The target was an SRPBCC domain-containing protein from Bacillales.

Target sequence: MLVPDIKHHVTLHAPIQQVWETVATSAGLVSWLMPNTFVQELGARFTMQSSPRGNWDGTIECEVVKLEAPNLLAFTWEGGGLTNLLVTIELTEQDGKTDVSLVHSGWTESTKAIRDMLDHGWVHHCFPRLAAQVEAS

Starting nanobody, numbered sequentially along the chain: QVQLQESGGGLVQPGGSLRLSCAASGSISSDYFMGWYRQAPGKQREPVAISFPDGGTTYAEPVKGRFTISRDNAQNKVYLQMNSLKPEDTAVYYCWLLELDRWSISWGQGTQVTVSS

The predicted pose of the binder on its target:
Amino acid sequence: MLVPDIKHHVTLHAPIQQVWETVATSAGLVSWLMPNTFVQELGARFTMQSSPRGNWDGTIECEVVKLEAPNLLAFTWEGGGLTNLLVTIELTEQDGKTDVSLVHSGWTESTKAIRDMLDHGWVHHCFPRLAAQVEAS
Amino acid sequence: QVQLQESGGGLVQPGGSLRLSCAASGSISSDYFMGWYRQAPGKQREPVAISFPDGGTTYAEPVKGRFTISRDNAQNKVYLQMNSLKPEDTAVYYCWLLELDRWSISWGQGTQVTVSS
């Protein structure tokens, strides 16, 4: 049983290649999302590190399932009782700015509380950091 | 401001070992990640190992079982023990530190590791 996807759209005042280098490299991802061992390769497995909760050590297991530079990255998200989640990031460039679409999908009624917490984190922590990173000089 | 200083790089034969260290100084928050990235010529900077604030660790796949990260919180240092070194480990190794309260990343200047016969 599924609940609505997390969906967000932001416009960043930076060219698409700069945004891509920030969203689709390990050093870029650590600046706005999480410490990670990301590899930009279709089928690559990597981890991201969140804060521990209860008996969970905070490790998120991921696999790159879509990769079309500089427009599309999607990876799976498993850990902390979560399975079958997918993050999809799409970039399009318009007039020297980059439109970012993020979808975090696969939520169910049993995971809705975690969904709502992560939705808050995307909006209030991650996207502001991403904007600051790519729009800073 | 946090400053990072790496040491321990050098030239070593395949199969050999090196130990890198990184000392953090300055005004550092109480909760931080530390770790190592590396960059070979013409390649993107890639993760190697991460040390968590709570003592946990993780490693990139190419180095699992060969490299060990450890941390001295009292001295704000991180170490990378590199065993069974291969030519493909040749890179500049960068220490990094992420402060959680501000989400502030600091990078070291890098130390060269060269694995060659």

All structures and binding effects described here were predicted by computation, not measured in the laboratory.

## Mutant 1: W103E

W103, in the binder's CDR3, hydrogen-bonded to the backbone of target V30 and S31 and lay against S31, M34, P35 and R129. Mutant W103E scored below its parent, the starting design. Glutamate retained only the contact with target R129, although binder W96 gained one with target P35. The loss of a broad ring and its hydrogen-bond donor probably outweighed any attraction to the arginine.

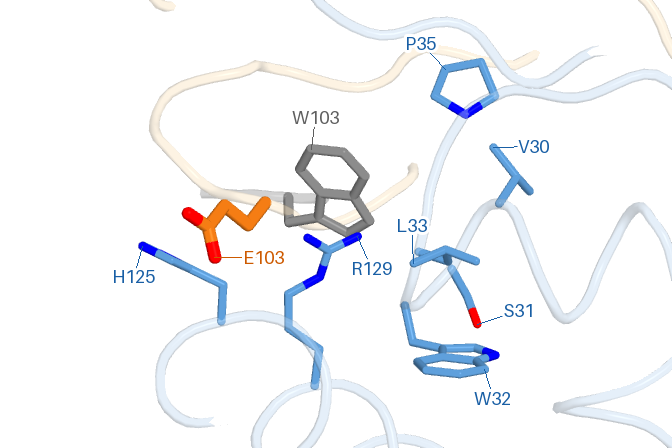
W103E near target V30, S31, P35 and R129, with the old side chain in gray, the new one in orange and target residues in blue. Each close-up shows one of several predicted models, with close polar atoms joined by dashes; the description keeps to bonds found in a majority of the models.

## Mutant 2: I105A

I105A shortened a CDR3 side chain that rested on V30 and S31 of a target helix. The mutation was predicted to impair binding severely. No reliable complex emerged, suggesting that a methyl group was too small to cover this patch.

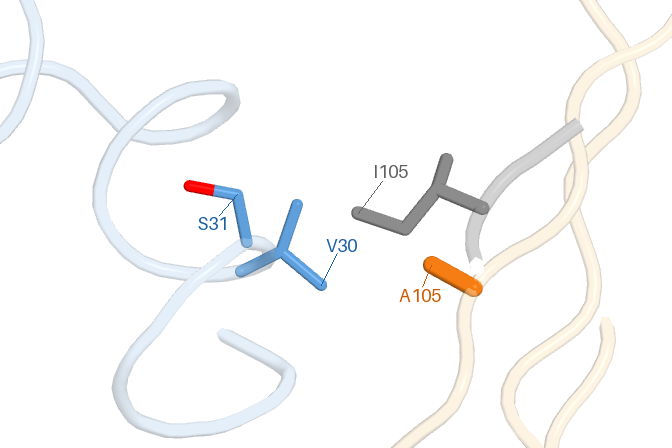
I105A beside target V30 and S31.

## Mutant 3: F52L

In CDR2, F52 contacted Q49 on a target strand. Mutant F52L ranked lower than the parent. Leucine still touched Q49, and binder W103 added a contact with target L33, so the contacts did not explain the decline.

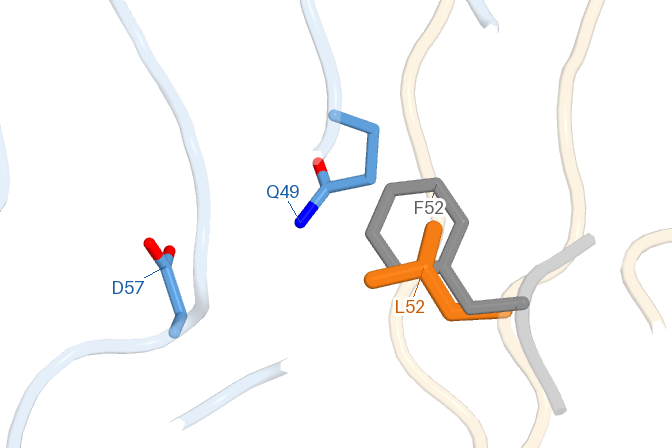
F52L with target Q49 and D57.

## Mutant 4: F52Y

F52Y added a hydroxyl to the same ring facing target Q49. This mutant was inferior to the parent by the score. Tyrosine kept the contact and formed a hydrogen bond to Q49, which was evidently not enough to make the substitution favorable.

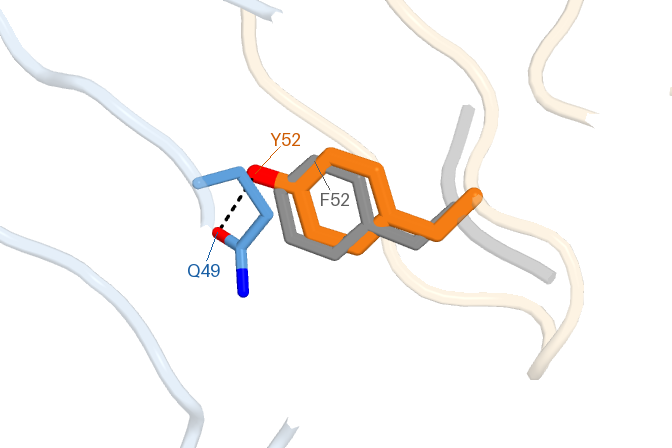
F52Y next to target Q49.

## Mutant 5: F52M

F52M replaced the ring against target Q49 with a flexible, nonpolar chain. The mutant was expected to be a weaker binder than the parent. Methionine also lay against Q49, suggesting that contact with this residue was not in itself what decided the outcome.

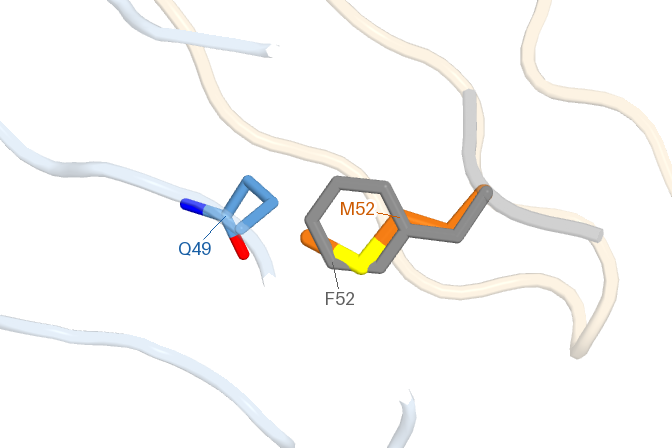
F52M next to target Q49.

## Mutant 6: F33Y

F33, in CDR1, spanned the target's loop residue P35 and strand residue Q49. Mutant F33Y scored far below the parent. Its position on the target could not be modelled with confidence. The site may have lacked room or a bonding partner for the added hydroxyl.

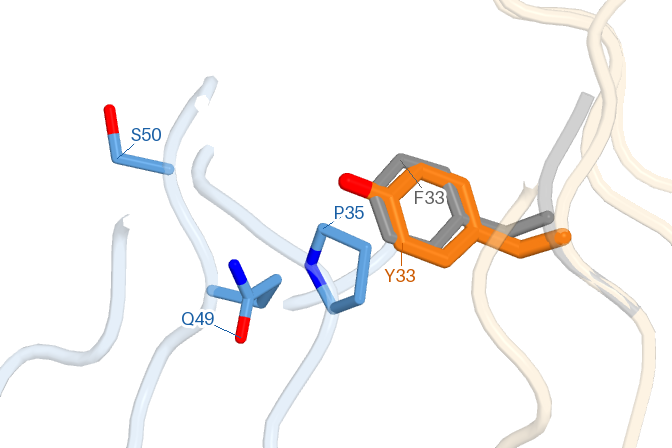
F33Y among target P35, Q49 and S50.

## Mutant 7: F33L+L98F

F33L+L98F exchanged aromatic and aliphatic side chains between CDR1 and CDR3. Both original residues touched target P35, and F33 also reached Q49. The mutant ranked much lower than the parent and yielded no dependable binding mode. The fit around the proline may have depended on where the ring sat, but the two effects could not be separated.

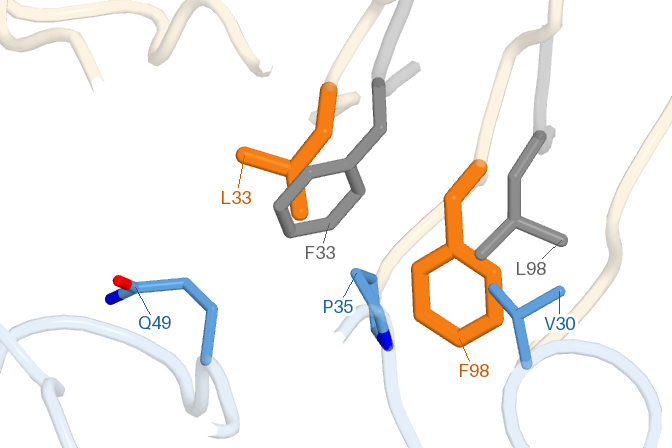
F33L+L98F with target V30, P35 and Q49.

## Mutant 8: W103Q

W103Q put a neutral amide in place of the indole that bonded to the backbone of target V30 and S31 and touched M34, P35 and R129. It was predicted to impair binding. The original contacts gave way to a backbone-mediated hydrogen bond with target R129, while binder W96 reached target P35. Since glutamine fell short as glutamate had, loss of the ring was a likelier cause than charge.

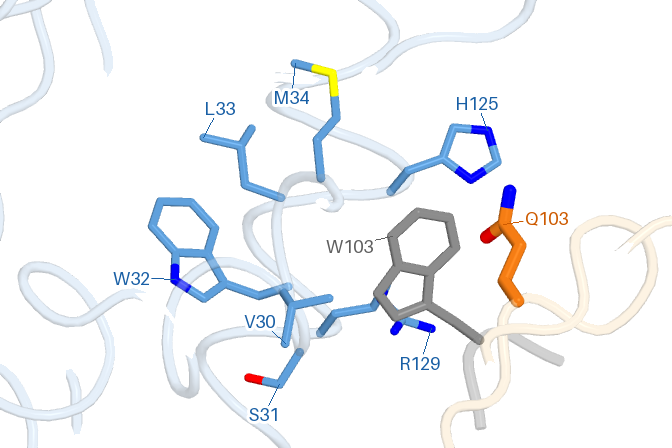
W103Q near target residues V30 to M34 and R129.

## Mutant 9: F52N

F52N substituted a small polar residue for the CDR2 ring that met target Q49. The mutant scored far above the parent and became the new parent. Asparagine only grazed Q49, and binder W96 gained contact with target P35. That contact had also appeared in lower-ranking mutants and could hardly explain the gain. Given the results with leucine, methionine and tyrosine, the position seemed to prefer a side chain that was both compact and polar.

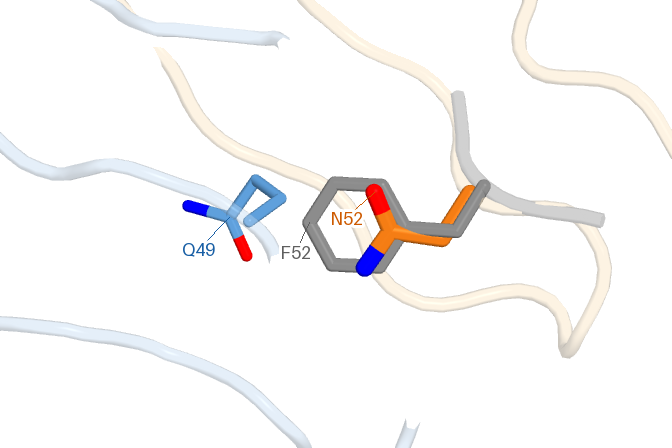
F52N beside target Q49.

## Mutant 10: W103E+I105Q

W103E+I105Q altered two CDR3 residues. In the new parent, W103 bonded to the backbone of target V30 and S31 and touched M34, P35 and R129, while I105 covered V30 and S31. The mutant was inferior by the score.

E103 formed a salt bridge with target R129, Q105 bonded to the backbone of target A27, and both Q105 and binder L98 touched target V30. However, binder Y37 lost its hydrogen bond to the target S26 backbone and its contact with A27, and binder I50 left target P35. The new polar interactions apparently did not make up for these losses and the missing ring.

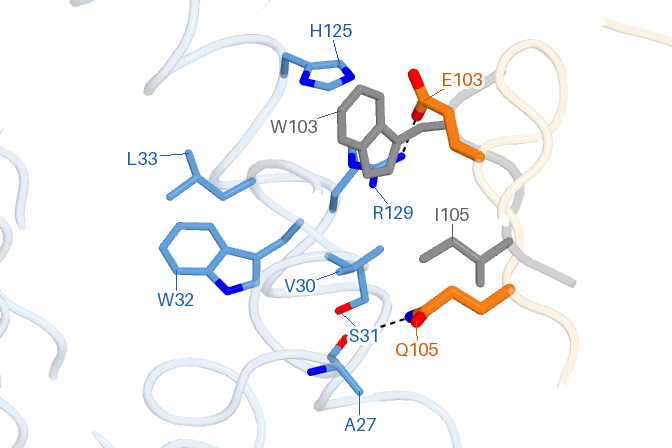
W103E+I105Q with target A27, V30, S31 and R129.

## Mutant 11: F33A+L98H

F33A+L98H changed two binder residues that met target P35, with F33 also touching Q49. A much weaker binder than the parent was expected. H98 kept its contact with P35, but A33 scarcely reached it.

Binder D31 and Q44 gained hydrogen bonds to target S51 and E21, respectively, and binder P53 met target P52. Meanwhile, binder W96 left target V30, and W103 lost its bonds to the target backbone. The binder may have shifted away from the helix, though neither mutation could be singled out.

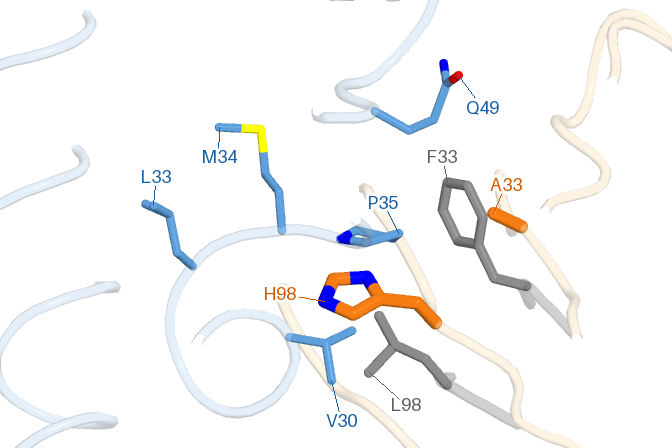
F33A+L98H with target V30, M34, P35 and Q49.

## Mutant 12: W103Y

W103Y placed a phenol where the indole had bonded to the backbone of target V30 and S31 and contacted M34, P35 and R129. The mutant ranked higher than the parent and replaced it, carrying F52N along. Tyrosine hydrogen-bonded to the backbone of target V30 and M34 and nestled against V30, S31, W32 and R129, although binder I105 lost target S31. Unlike glutamate or glutamine, it preserved both a ring and a donor, which probably suited the backbone groups exposed at the helix end.

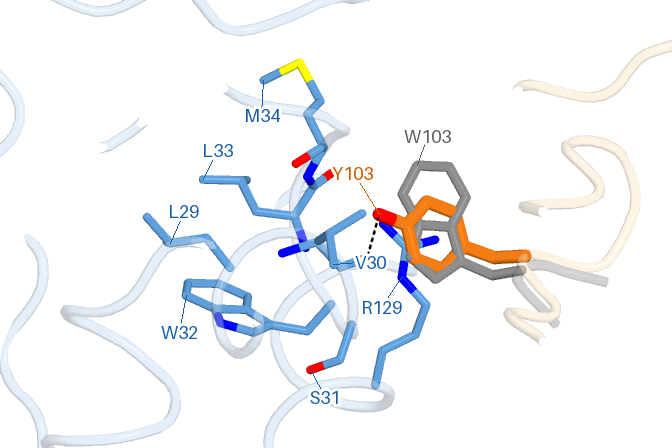
W103Y among target V30, S31, W32, M34 and R129.

## Mutant 13: F33I+I105P

F33I+I105P replaced the CDR1 ring over target P35 and Q49 and the CDR3 side chain on target V30. Together, the mutations were predicted to impair binding greatly. No trustworthy complex was obtained. Loss of the ring, distortion of CDR3 by proline, or both could have been responsible.

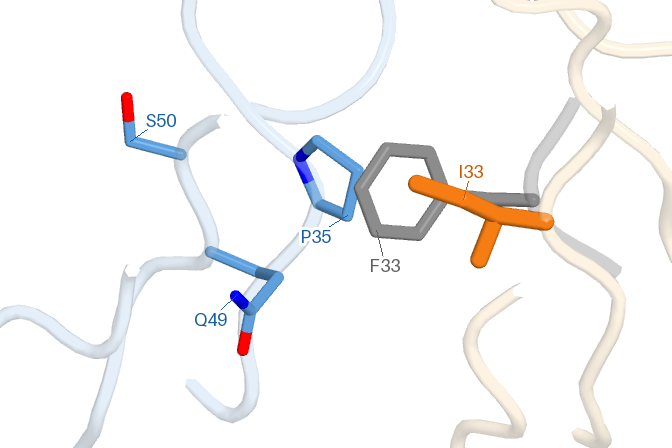
The F33I mutation near target P35, Q49 and S50.

## Mutant 14: Y59Q

Y59, in CDR2, made only glancing contact with target T37. Mutant Y59Q scored about level with the parent, which was retained. Glutamine had no persistent target contact, and binder I50 took over from N52 in touching target Q49. Position 59 appeared too peripheral for this change to matter.

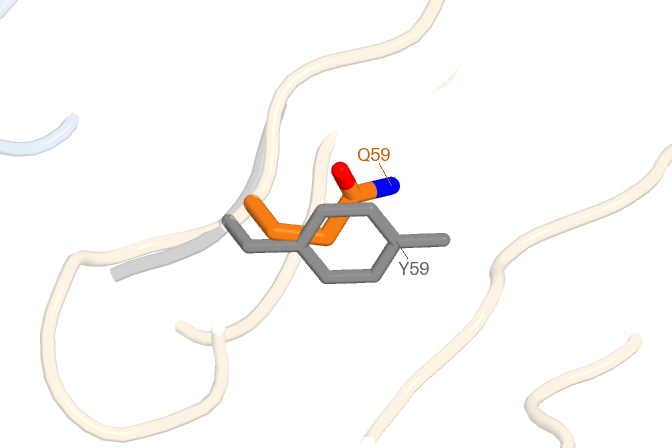
Y59Q, with no target residue close enough to be drawn.

## Mutant 15: I50T+Y103L

In CDR2, I50 lay against target P35 and N36, while Y103 bonded to the backbone of target V30 and M34 and touched V30, S31, W32 and R129. Mutant I50T+Y103L was markedly inferior by the score and could not be placed reliably on the target. Threonine offered less nonpolar surface, and leucine had neither a ring nor a side-chain donor, so either mutation might have contributed.

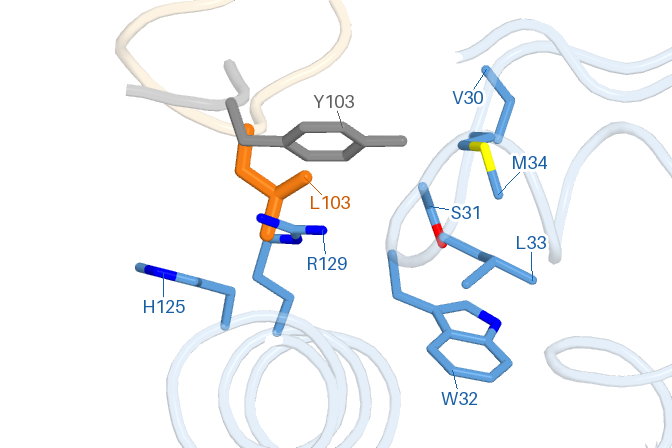
Y103L superimposed on the parent's pose, near target residues V30 to M34 and R129.

## Mutant 16: D54E+I105L

D54E+I105L lengthened a CDR2 side chain that just brushed target P52 and reshaped the CDR3 side chain on target V30. The mutant was expected to be a stronger binder and became the parent. E54 rested against target P52, and L105 covered both V30 and S31.

Binder N52 switched from target Q49 to P52, and binder I50 gained Q49. Binder Y37 reached target V30 as W96 lost it. Glutamate's longer reach and leucine's different branching may both have helped, but neither was tested alone.

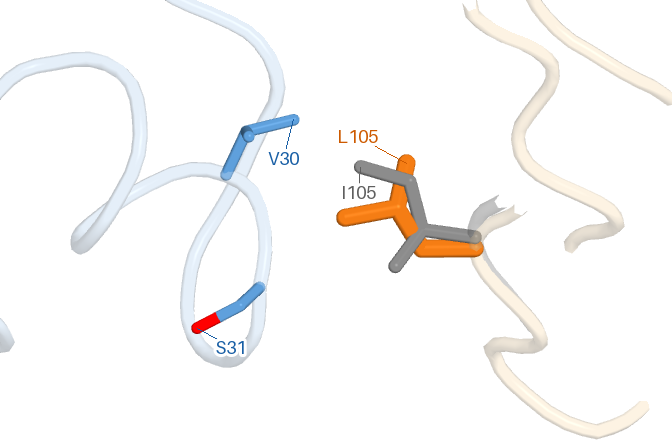
The I105L mutation beside target V30 and S31.

## Mutant 17: I50N+L105T

I50N+L105T introduced polar residues where I50 touched target P35, N36 and Q49 and L105 touched target V30 and S31. The mutant ranked far lower than the parent. The prediction did not settle on a credible complex, consistent with a need for nonpolar bulk at one or both positions.

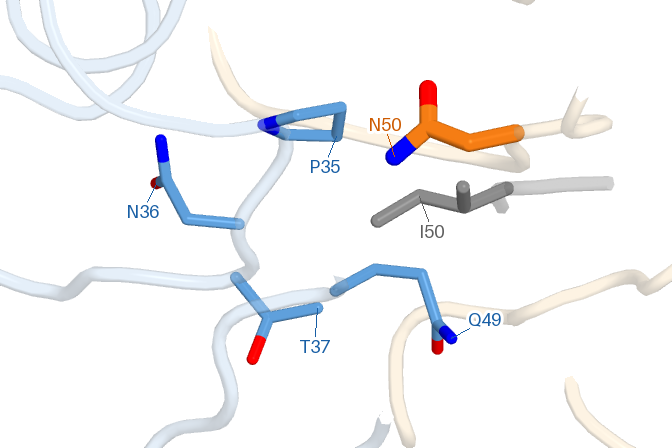
The I50N mutation near target P35, N36, T37 and Q49.

## Mutant 18: F33I

F33I, this time alone, replaced the ring spanning target P35 and Q49 with a branched aliphatic chain. It scored well below the parent, by a large margin. Isoleucine made only marginal contact with either residue. In addition, binder I50 lost target Q49, binder N52 lost target P52, and binder T58 lost a hydrogen bond to Q49. The phenyl ring therefore seemed to help hold neighboring CDR2 against the target.

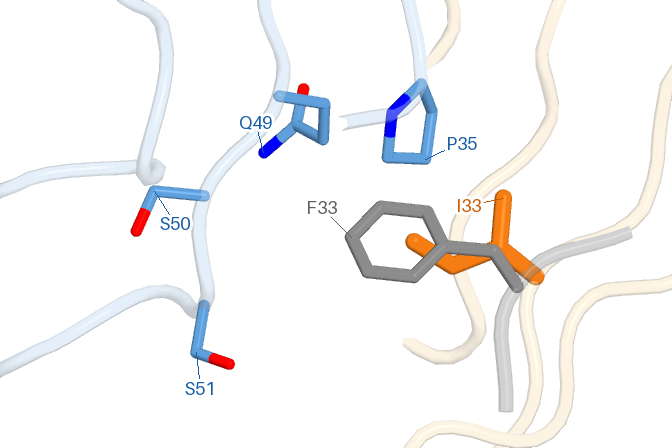
F33I with target P35, Q49, S50 and S51.

## Final design and target preferences

The best design was mutant 16, which carried F52N+D54E+W103Y+I105L. It ranked far higher than the starting nanobody, and its interface was predicted with confidence.

Final sequence: QVQLQESGGGLVQPGGSLRLSCAASGSISSDYFMGWYRQAPGKQREPVAISNPEGGTTYAEPVKGRFTISRDNAQNKVYLQMNSLKPEDTAVYYCWLLELDRYSLSWGQGTQVTVSS

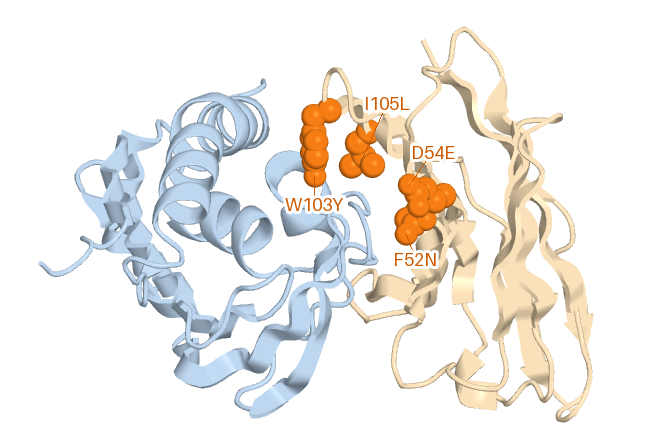
The final complex, with the target in pale blue, the binder in pale orange and side chains that differ from the start as orange spheres.

The predictions favored a binder that covered the target's S26–L33 helix, the following loop around P35, and Q49. At the helix end, binder position 103 did best with an aromatic hydrogen-bond donor, tyrosine ahead of tryptophan. Position 105 favored a sizable aliphatic residue, leucine or isoleucine, over target V30 and S31. Across target P35 and Q49, phenylalanine was preferred at binder position 33, and even tyrosine was strongly disfavored. Binder I50 and L98 added nonpolar cover around P35, although they were only mutated alongside other residues.

In CDR2, the predictions favored a small polar asparagine at position 52, and glutamate at 54 was compatible with contact to target P52. Position 59 tolerated glutamine. Binder Y37 and Q44 hydrogen-bonded to target S26 and E21, respectively, T58 bonded to Q49, and P47, W96 and W107 completed the interface, but none of these was varied.

The changes to avoid, by these predictions, were replacing F33, shrinking residue 105, putting bulky or nonpolar side chains at 52, and trading the ring at 103 for a polar chain, even one able to form a salt bridge with target R129.